Substitutions in a minibinder against an N-acetyltransferase domain-containing protein

The target is an N-acetyltransferase domain-containing protein from a marine sediment metagenome, possibly one domain of it.

Target sequence: MRPTKTIYRFLEDKDRDQITKLWNATDIPKFPTSYPEIVAERDGEIIGFLAIHHNQECVLVEPMLCQGRATYWGLWHALEAIFKSIGVTNYSFRLEPHRVAHERLANSRVKKGELRSLGYYKGYMWYERAVA

Starting minibinder: MARERFLSLSKLIEFFSGLGNSGDVSEAAEKFARNFIRELEEWAKDFDDDEDVVFEFVFYYGGYELWIEVVIKGGTIEFKARLRKRS

The predicted pose of the binder on its target:
Amino acid sequence: MRPTKTIYRFLEDKDRDQITKLWNATDIPKFPTSYPEIVAERDGEIIGFLAIHHNQECVLVEPMLCQGRATYWGLWHALEAIFKSIGVTNYSFRLEPHRVAHERLANSRVKKGELRSLGYYKGYMWYERAVA
Amino acid sequence: MARERFLSLSKLIEFFSGLGNSGDVSEAAEKFARNFIRELEEWAKDFDDDEDVVFEFVFYYGGYELWIEVVIKGGTIEFKARLRKRS
Repeated sequence: MRPTKTIYRFLEDKDRDQITKLWNATDIPKFPTSYPEIVAERDGEIIGFLAIHHNQECVLVEPMLCQGRATYWGLWHALEAIFKSIGVTNYSFRLEPHRVAHERLANSRVKKGELRSLGYYKGYMWYERAVA
Repeated sequence: MARERFLSLSKLIEFFSGLGNSGDVSEAAEKFARNFIRELEEWAKDFDDDEDVVFEFVFYYGGYELWIEVVIKGGTIEFKARLRKRS
């Protein structure tokens, strides 16, 4: 039996149609203004993605969408490997309130001391992560 | 009111990576690759033997291309990195 193979890589132009389809299958009414930059691919299909951006105040990870917990952690591991390699020690992310499964996971990580909850602000639940 | 502008990941990497620390692109790229691989090695230790994972990234630094591949397979980790000037 062949093992499952998942590839984590940067976005390629060929991924755009699949990313649009994945987003349209959610109940989130608007595509985020930031476009995904890291994707997870399995058997030629995109099964997850996230975007990374920063301003003078913070490094922000948004949006993030993934199919399953293994893909969630693979995306975070790719992200944090990059961040630690370039010296980013802290970042934030936010979740829409209807992202119940992601919110439950994030809150579990808060209980473990892996994340800090910043609370609800401007329609999102906000979290902070220290990577060092 | 003008919207707050965010930079892409590649611009973030340029902003933070090695430019102020090493004095040349080759040294900065090597440091980046070592740290990237080290972090994935930490993750790989908790990984099931029946899962194959590939991290394949191309990073761009001041006219150079840094290609990194990390393959985690059956409890082992293999990596390759290649730096070359973009033509």

Every structure and binding outcome here is predicted from computed models of the complex, and none is measured.

1. Q: With the starting design as the template, meaning the best design so far, is predicted binding increased, decreased or unchanged by F36L+E39L+L40I+F59L?

A: Greatly decreased. In the template, binder F36, E39 and L40 lie against the target helix around A81, with E39 forming a salt bridge to target K84, while binder F59 touches target F10 and I82. The variant cannot be placed reliably. Losing aromatic surface and a charge pair is a plausible cause, but no single substitution can be blamed.

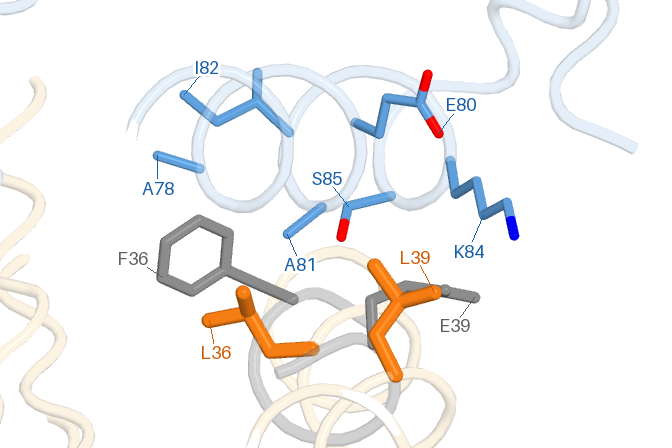
E39L+F36L on the template's pose near target A81, I82, K84 and S85, with old side chains gray, new ones orange and target residues blue. Each close-up shows one of several predicted models, with close polar atoms joined by dashes; a bond that most other predictions lack is treated as absent in the text.

2. Q: Is the modelled interaction with the target likely to be reinforced by F6I+F36K+W43N+E56L?

A: No, likely undermined severely. In the template, binder F6 rests on target H53 and H54, W43 meets target H77, and E56 pairs its backbone with target Y8. The variant's position is uncertain. F36K would bring a charge beside the nonpolar target A81 and I82, which makes it a suspect, though this round does not isolate it.

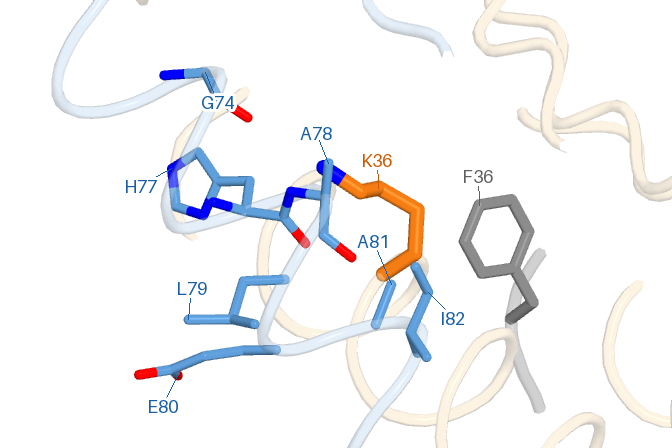
F36K overlaid on the template's pose, with target H77, A78, A81 and I82.

3. Q: Does F57I improve predicted binding to the target?

A: No, it makes it worse. Binder F57, on the first strand, reaches target Y8, R9, F10, I38, A78 and I82, spanning both sheet and helix. The variant gives no dependable complex. Isoleucine is also hydrophobic, but it is shorter and branched, and probably cannot fill the space that the ring occupies.

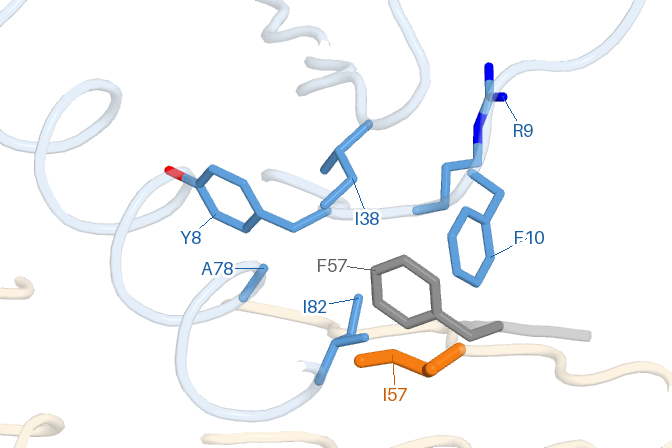
F57I among target Y8, R9, F10, I38, A78 and I82.

4. Q: What happens to computed binding if we go with L7Q?

A: It gets weaker. Binder L7, in the loop before the first helix, makes a backbone hydrogen bond with target H54. Glutamine could form the same bond, and the variant has no trustworthy pose to inspect, so the contacts do not explain the loss.

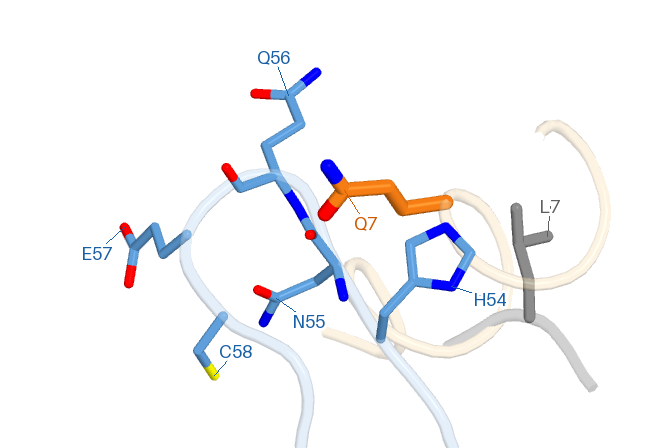
L7Q placed on the template's pose, beside target H54, N55 and C58.

5. Q: Could L9H+F16W+F32E+F57V boost the binder's predicted affinity for the target?

A: No, it likely reduces it sharply. In the template, binder L9 and F57 both touch target F10, I38 and I82, while binder F16 and F32 meet target I86. No clear binding pose emerges for the variant. Polar side chains and altered sizes presumably fit this greasy surface poorly, although their separate effects are unknown.

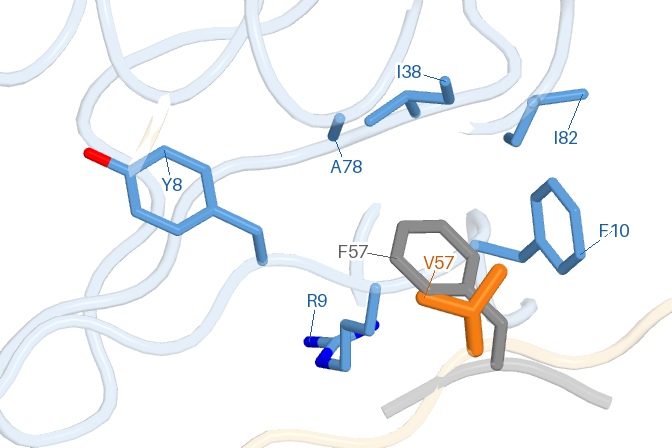
F57V superimposed on the template's pose, with target Y8, F10, I38 and I82.

6. Q: Will E4M+L7F+F16V+F57R let the binder engage the target more strongly in the model?

A: No, far less strongly. The template's E4 and L7 hydrogen-bond to target N55 and H54 respectively, and its F16 covers target I86 and V88. Where the variant sits is unresolved. Arginine at binder position 57 would push a charge into a largely hydrophobic pocket, a likely cost, though the other substitutions may contribute.

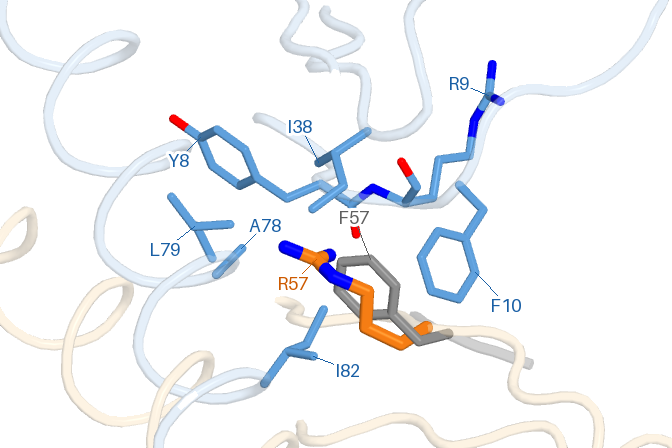
F57R on the template's pose, among target Y8, F10, I38, A78 and I82.

7. Q: Should we classify predicted binding after F57L as increased, decreased or unchanged?

A: Decreased, by a wide margin. The variant cannot be positioned with confidence. Leucine branches farther from the backbone than isoleucine, yet it too fails to replace binder F57 between target F10 and I82. This suggests that the pocket needs the size or flatness of the ring as well as its hydrophobicity.

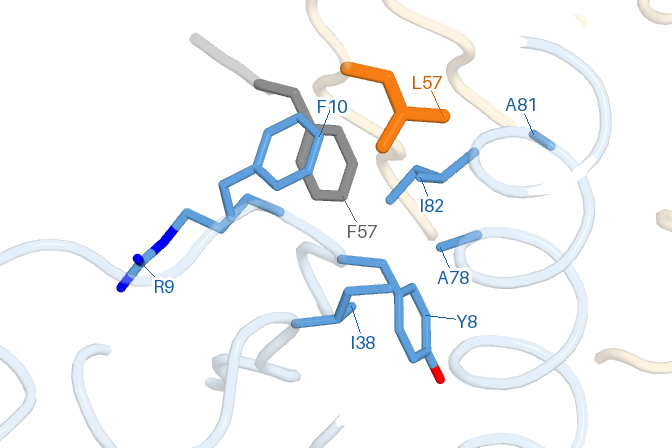
F57L with target Y8, F10, I38, A78 and I82.

8. Q: Is the computed interaction likely to be reinforced by E4Q+L9Q+E51D+E56Q?

A: No, likely left as is. The pose shifts, and binder Q4 and Q9 keep no lasting hold on the target. Binder D51 only grazes target T4, while Q56 retains the backbone pairing with target Y8 and adds contact with target I7. Losing binder L9's hydrophobic contacts costs surprisingly little, perhaps because the new arrangement compensates. The template stays.

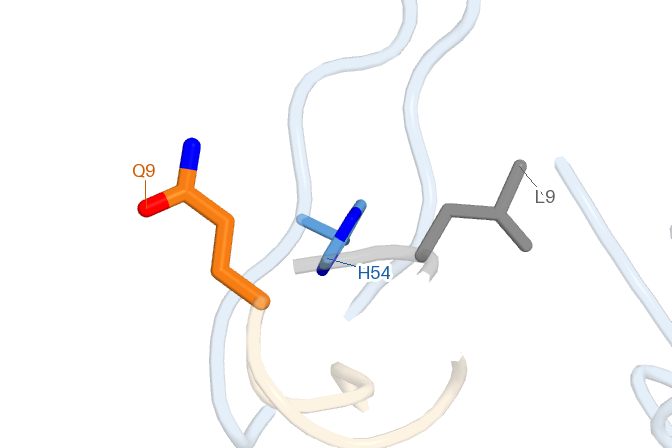
L9Q near target H54, with the template laid onto the new pose.

9. Q: Does F32Y improve modelled binding?

A: No, it makes it worse. Binder F32, on the second helix, lies against target S85 and I86. Tyrosine keeps only S85, and binder F36 loses its backbone hydrogen bond to that serine. The added hydroxyl seems to disturb the fit between the helices.

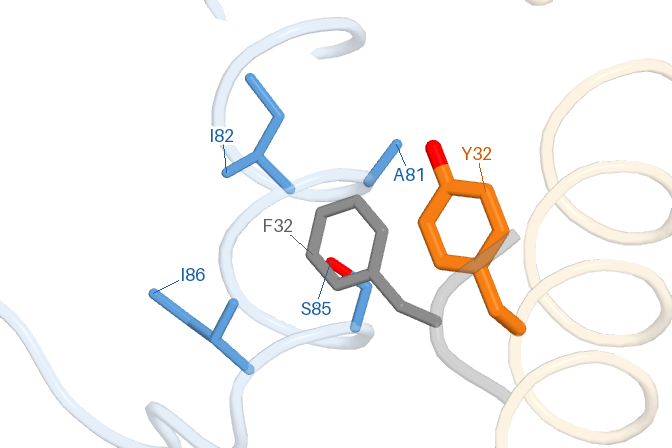
F32Y beside target A81, I82, S85 and I86.

10. Q: What happens to predicted binding if we choose D50Y?

A: Nothing really; it is roughly unchanged. Binder D50 sits in a loop and merely brushes target P3 and T4, and tyrosine finds no stable partner. A large side chain apparently adds little at this fringe, and the starting design remains the template.

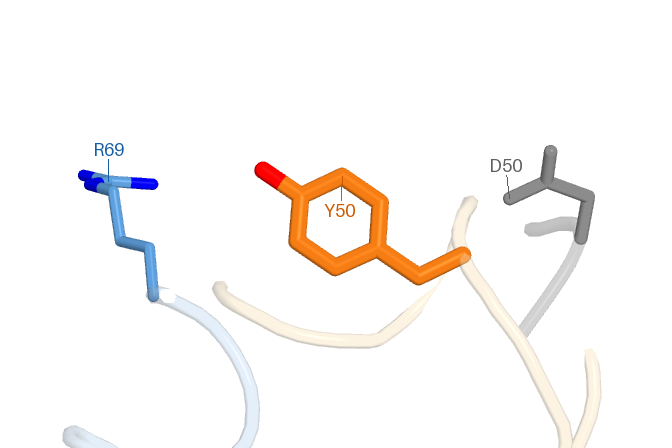
D50Y and target R69, with the template overlaid on the new pose.

11. Q: Could W43V boost the binder's computed affinity?

A: Yes, it likely boosts it greatly. Tryptophan and valine both touch target H77 from the binder's second helix, so their contacts alone do not explain the gain. One possibility is that the bulky indole crowds the target helix and valine lets the surfaces settle together. W43V is carried forward in the new template.

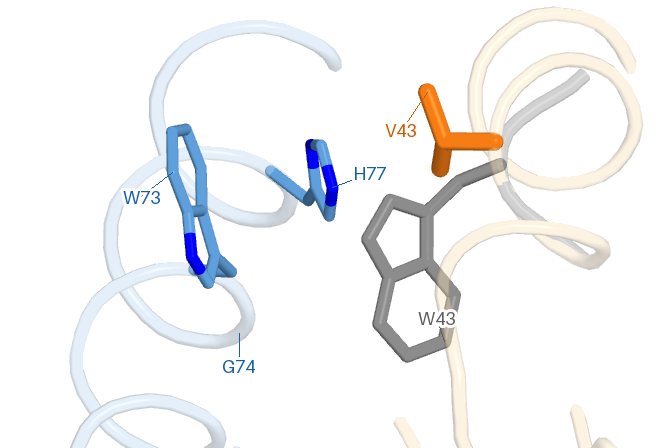
W43V next to target W73, G74 and H77.

12. Q: Is F6Y+L9V+F32Y+F55Y expected to let the binder engage the target more strongly?

A: No, less strongly. Binder Y6 lets go of target H53, and V9 keeps target F10 but loses E37, I38, I52 and I82. Binder Y32 and Y55 retain their packing, and Y55 adds a hydrogen bond to the backbone of target G74. The losses plausibly outweigh that bond, and none of these substitutions is kept.

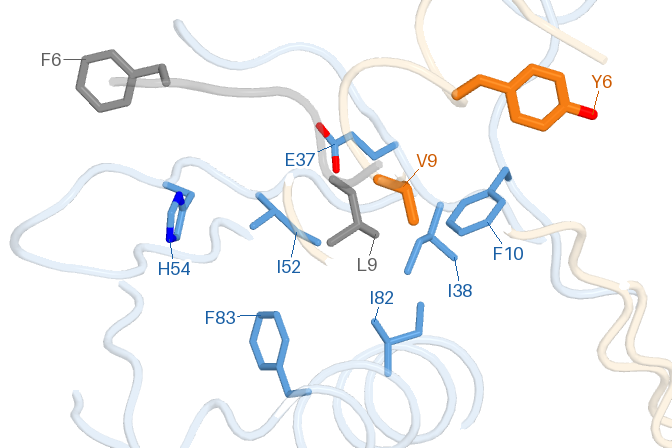
L9V+F6Y with target F10, E37, I38, I52, H54 and I82.

13. Q: Is modelled binding increased, decreased or unchanged by S8L?

A: Essentially unchanged. Binder S8 hardly reaches target E37, whereas leucine settles against target F10, I52 and I82 as the pose shifts. Binder L7 takes over target H53 from binder F6, and binder K11 and F15 gain target I86, but binder L9 loses target F10 and E37. This looks like an even trade, so the template stays.

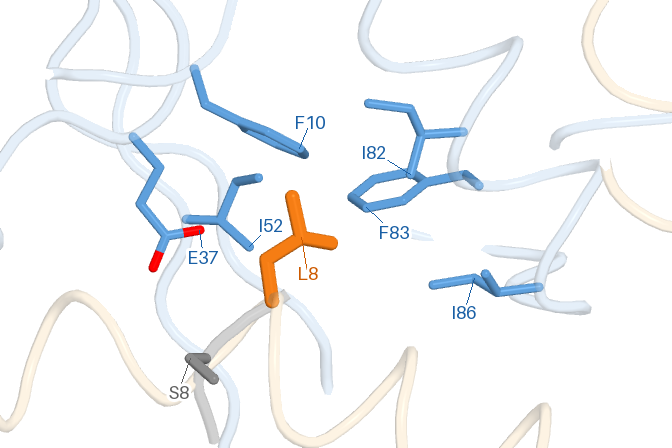
S8L near target F10, E37, I52 and I82, with the template placed on the new pose.

14. Q: With V43 in the template, is the predicted interaction likely to be reinforced by F57I?

A: No, likely undermined badly. Isoleucine still reaches target F10 and I82 but gives up Y8, R9, I38 and A78. That supports the inference from round 3: the smaller side chain fills only part of the pocket.

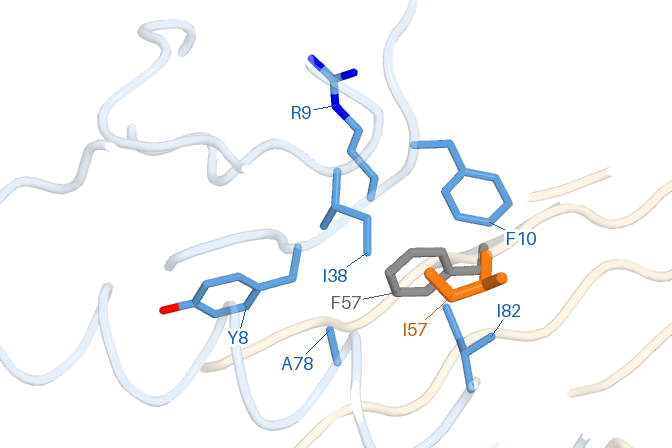
F57I surrounded by target Y8, R9, F10, I38, A78 and I82.

15. Q: Does E51D improve computed binding?

A: No, it is roughly neutral. Binder E51, in the loop before the first strand, has a hydrogen bond to target T6 and a salt bridge to target R42. The shorter aspartate loses both and just skims target T4. Such polar links may be worth little when water competes for them. The template keeps E51.

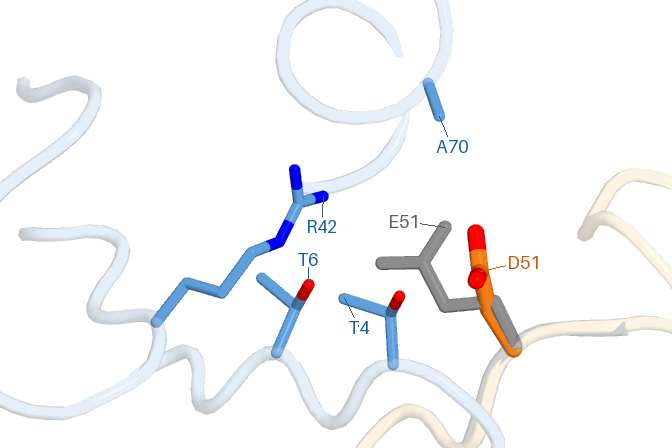
E51D with target T4, T6, R42 and A70.

16. Q: What happens to predicted binding if we go with F6L+E42K+E51D+D52T?

A: It improves. Binder L6 touches target H54 as well as H53, and D51 now hydrogen-bonds to the backbone and side chain of target T4, replacing E51's links. Binder T52 preserves the backbone pairing with target T4 and T6, while position 42 has no steady contact either way. Since E51D alone is neutral, the gain probably needs at least one of its companions. All four enter the template.

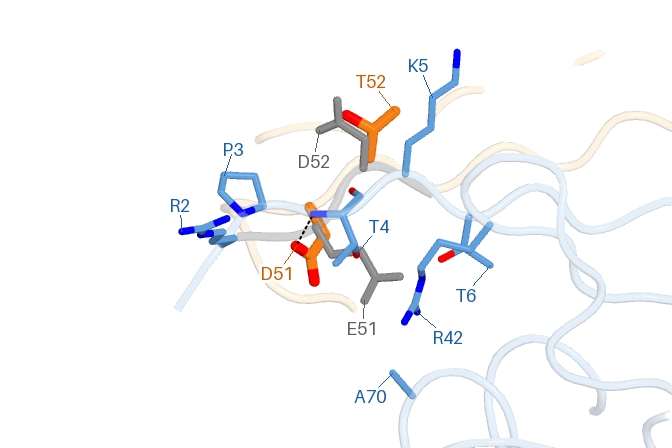
D52T+E51D beside target T4, K5, T6 and R42.

17. Q: Could L6H+F32W+F47N+V53L boost the binder's modelled affinity?

A: No, it likely reduces it steeply. Binder H6 leaves target H53 and H54, W32 loses target I86, N47 abandons target G74 and H77, and L53 scarcely meets target Y8. Binder L40 and F55 gain target H77, but binder D46 loses its hydrogen bond there, and binder K42 approaches the like-charged target K84. The damage may well be shared, and the template stays.

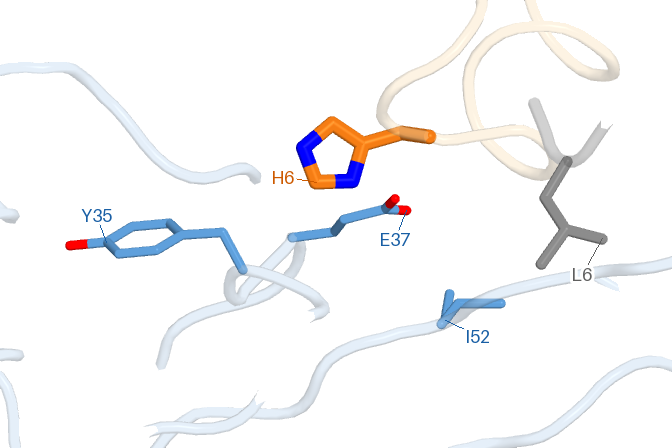
L6H near target Y35, E37 and I52, with the template superimposed on the new pose.

18. Q: Will F55A let the binder engage the target more strongly, according to the prediction?

A: No, much less strongly. Binder F55 bridges target Y8 in the sheet and A78 in the helix, while alanine reaches only Y8. The pose shifts: binder F36 and L40 pick up target H77, F36 loses target I82 and S85, and binder F32 loses target I86. The ring probably acts as a wedge that keeps the helices aligned.

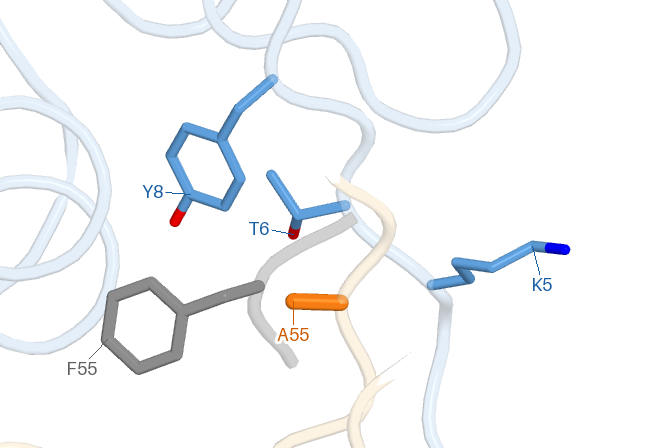
F55A with target K5, T6 and Y8, the template laid onto the new pose.

The best design overall is the template from round 16, carrying F6L+E42K+W43V+E51D+D52T. It is predicted to bind far better than the starting design, with a confidently modelled interface.

Final sequence: MARERLLSLSKLIEFFSGLGNSGDVSEAAEKFARNFIRELEKVAKDFDDDDTVVFEFVFYYGGYELWIEVVIKGGTIEFKARLRKRS

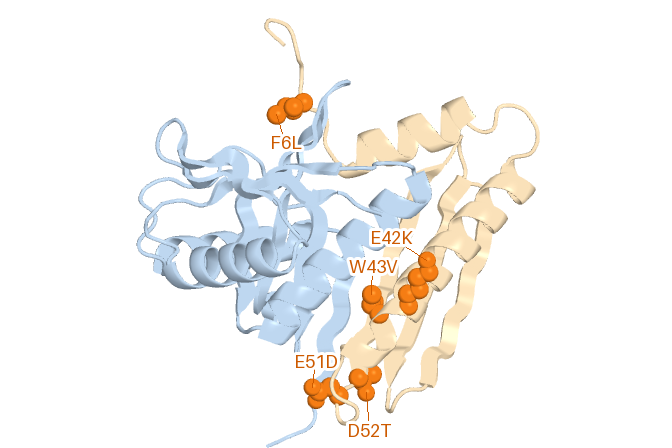
The whole final complex, with the target pale blue, the binder pale orange and the side chains that differ from the start as orange spheres.

The predictions favor a binder whose strand pairs, through the backbone at positions 52, 54 and 56, with target T4, T6 and Y8, and sets phenylalanines at 55 and 57 between the target's sheet and helix. Every smaller side chain tried at those two positions weakens predicted binding, even a hydrophobic one.

Along the target helix, they favor binder F32 over tyrosine beside target S85 and I86, and a compact valine over tryptophan at binder position 43, facing target H77. Binder F36, F47 and F59 extend the hydrophobic surface, and binder E39 pairs with target K84, although these are tested only in combination. Binder L6, D51 and T52 likewise have support only as part of a group, while binder positions 8, 50 and 51 tolerate the single substitutions tried. The predictions argue against shrinking the strand's central rings and, more tentatively, against putting charged or polar side chains on the hydrophobic face around target A78, I82 and I86.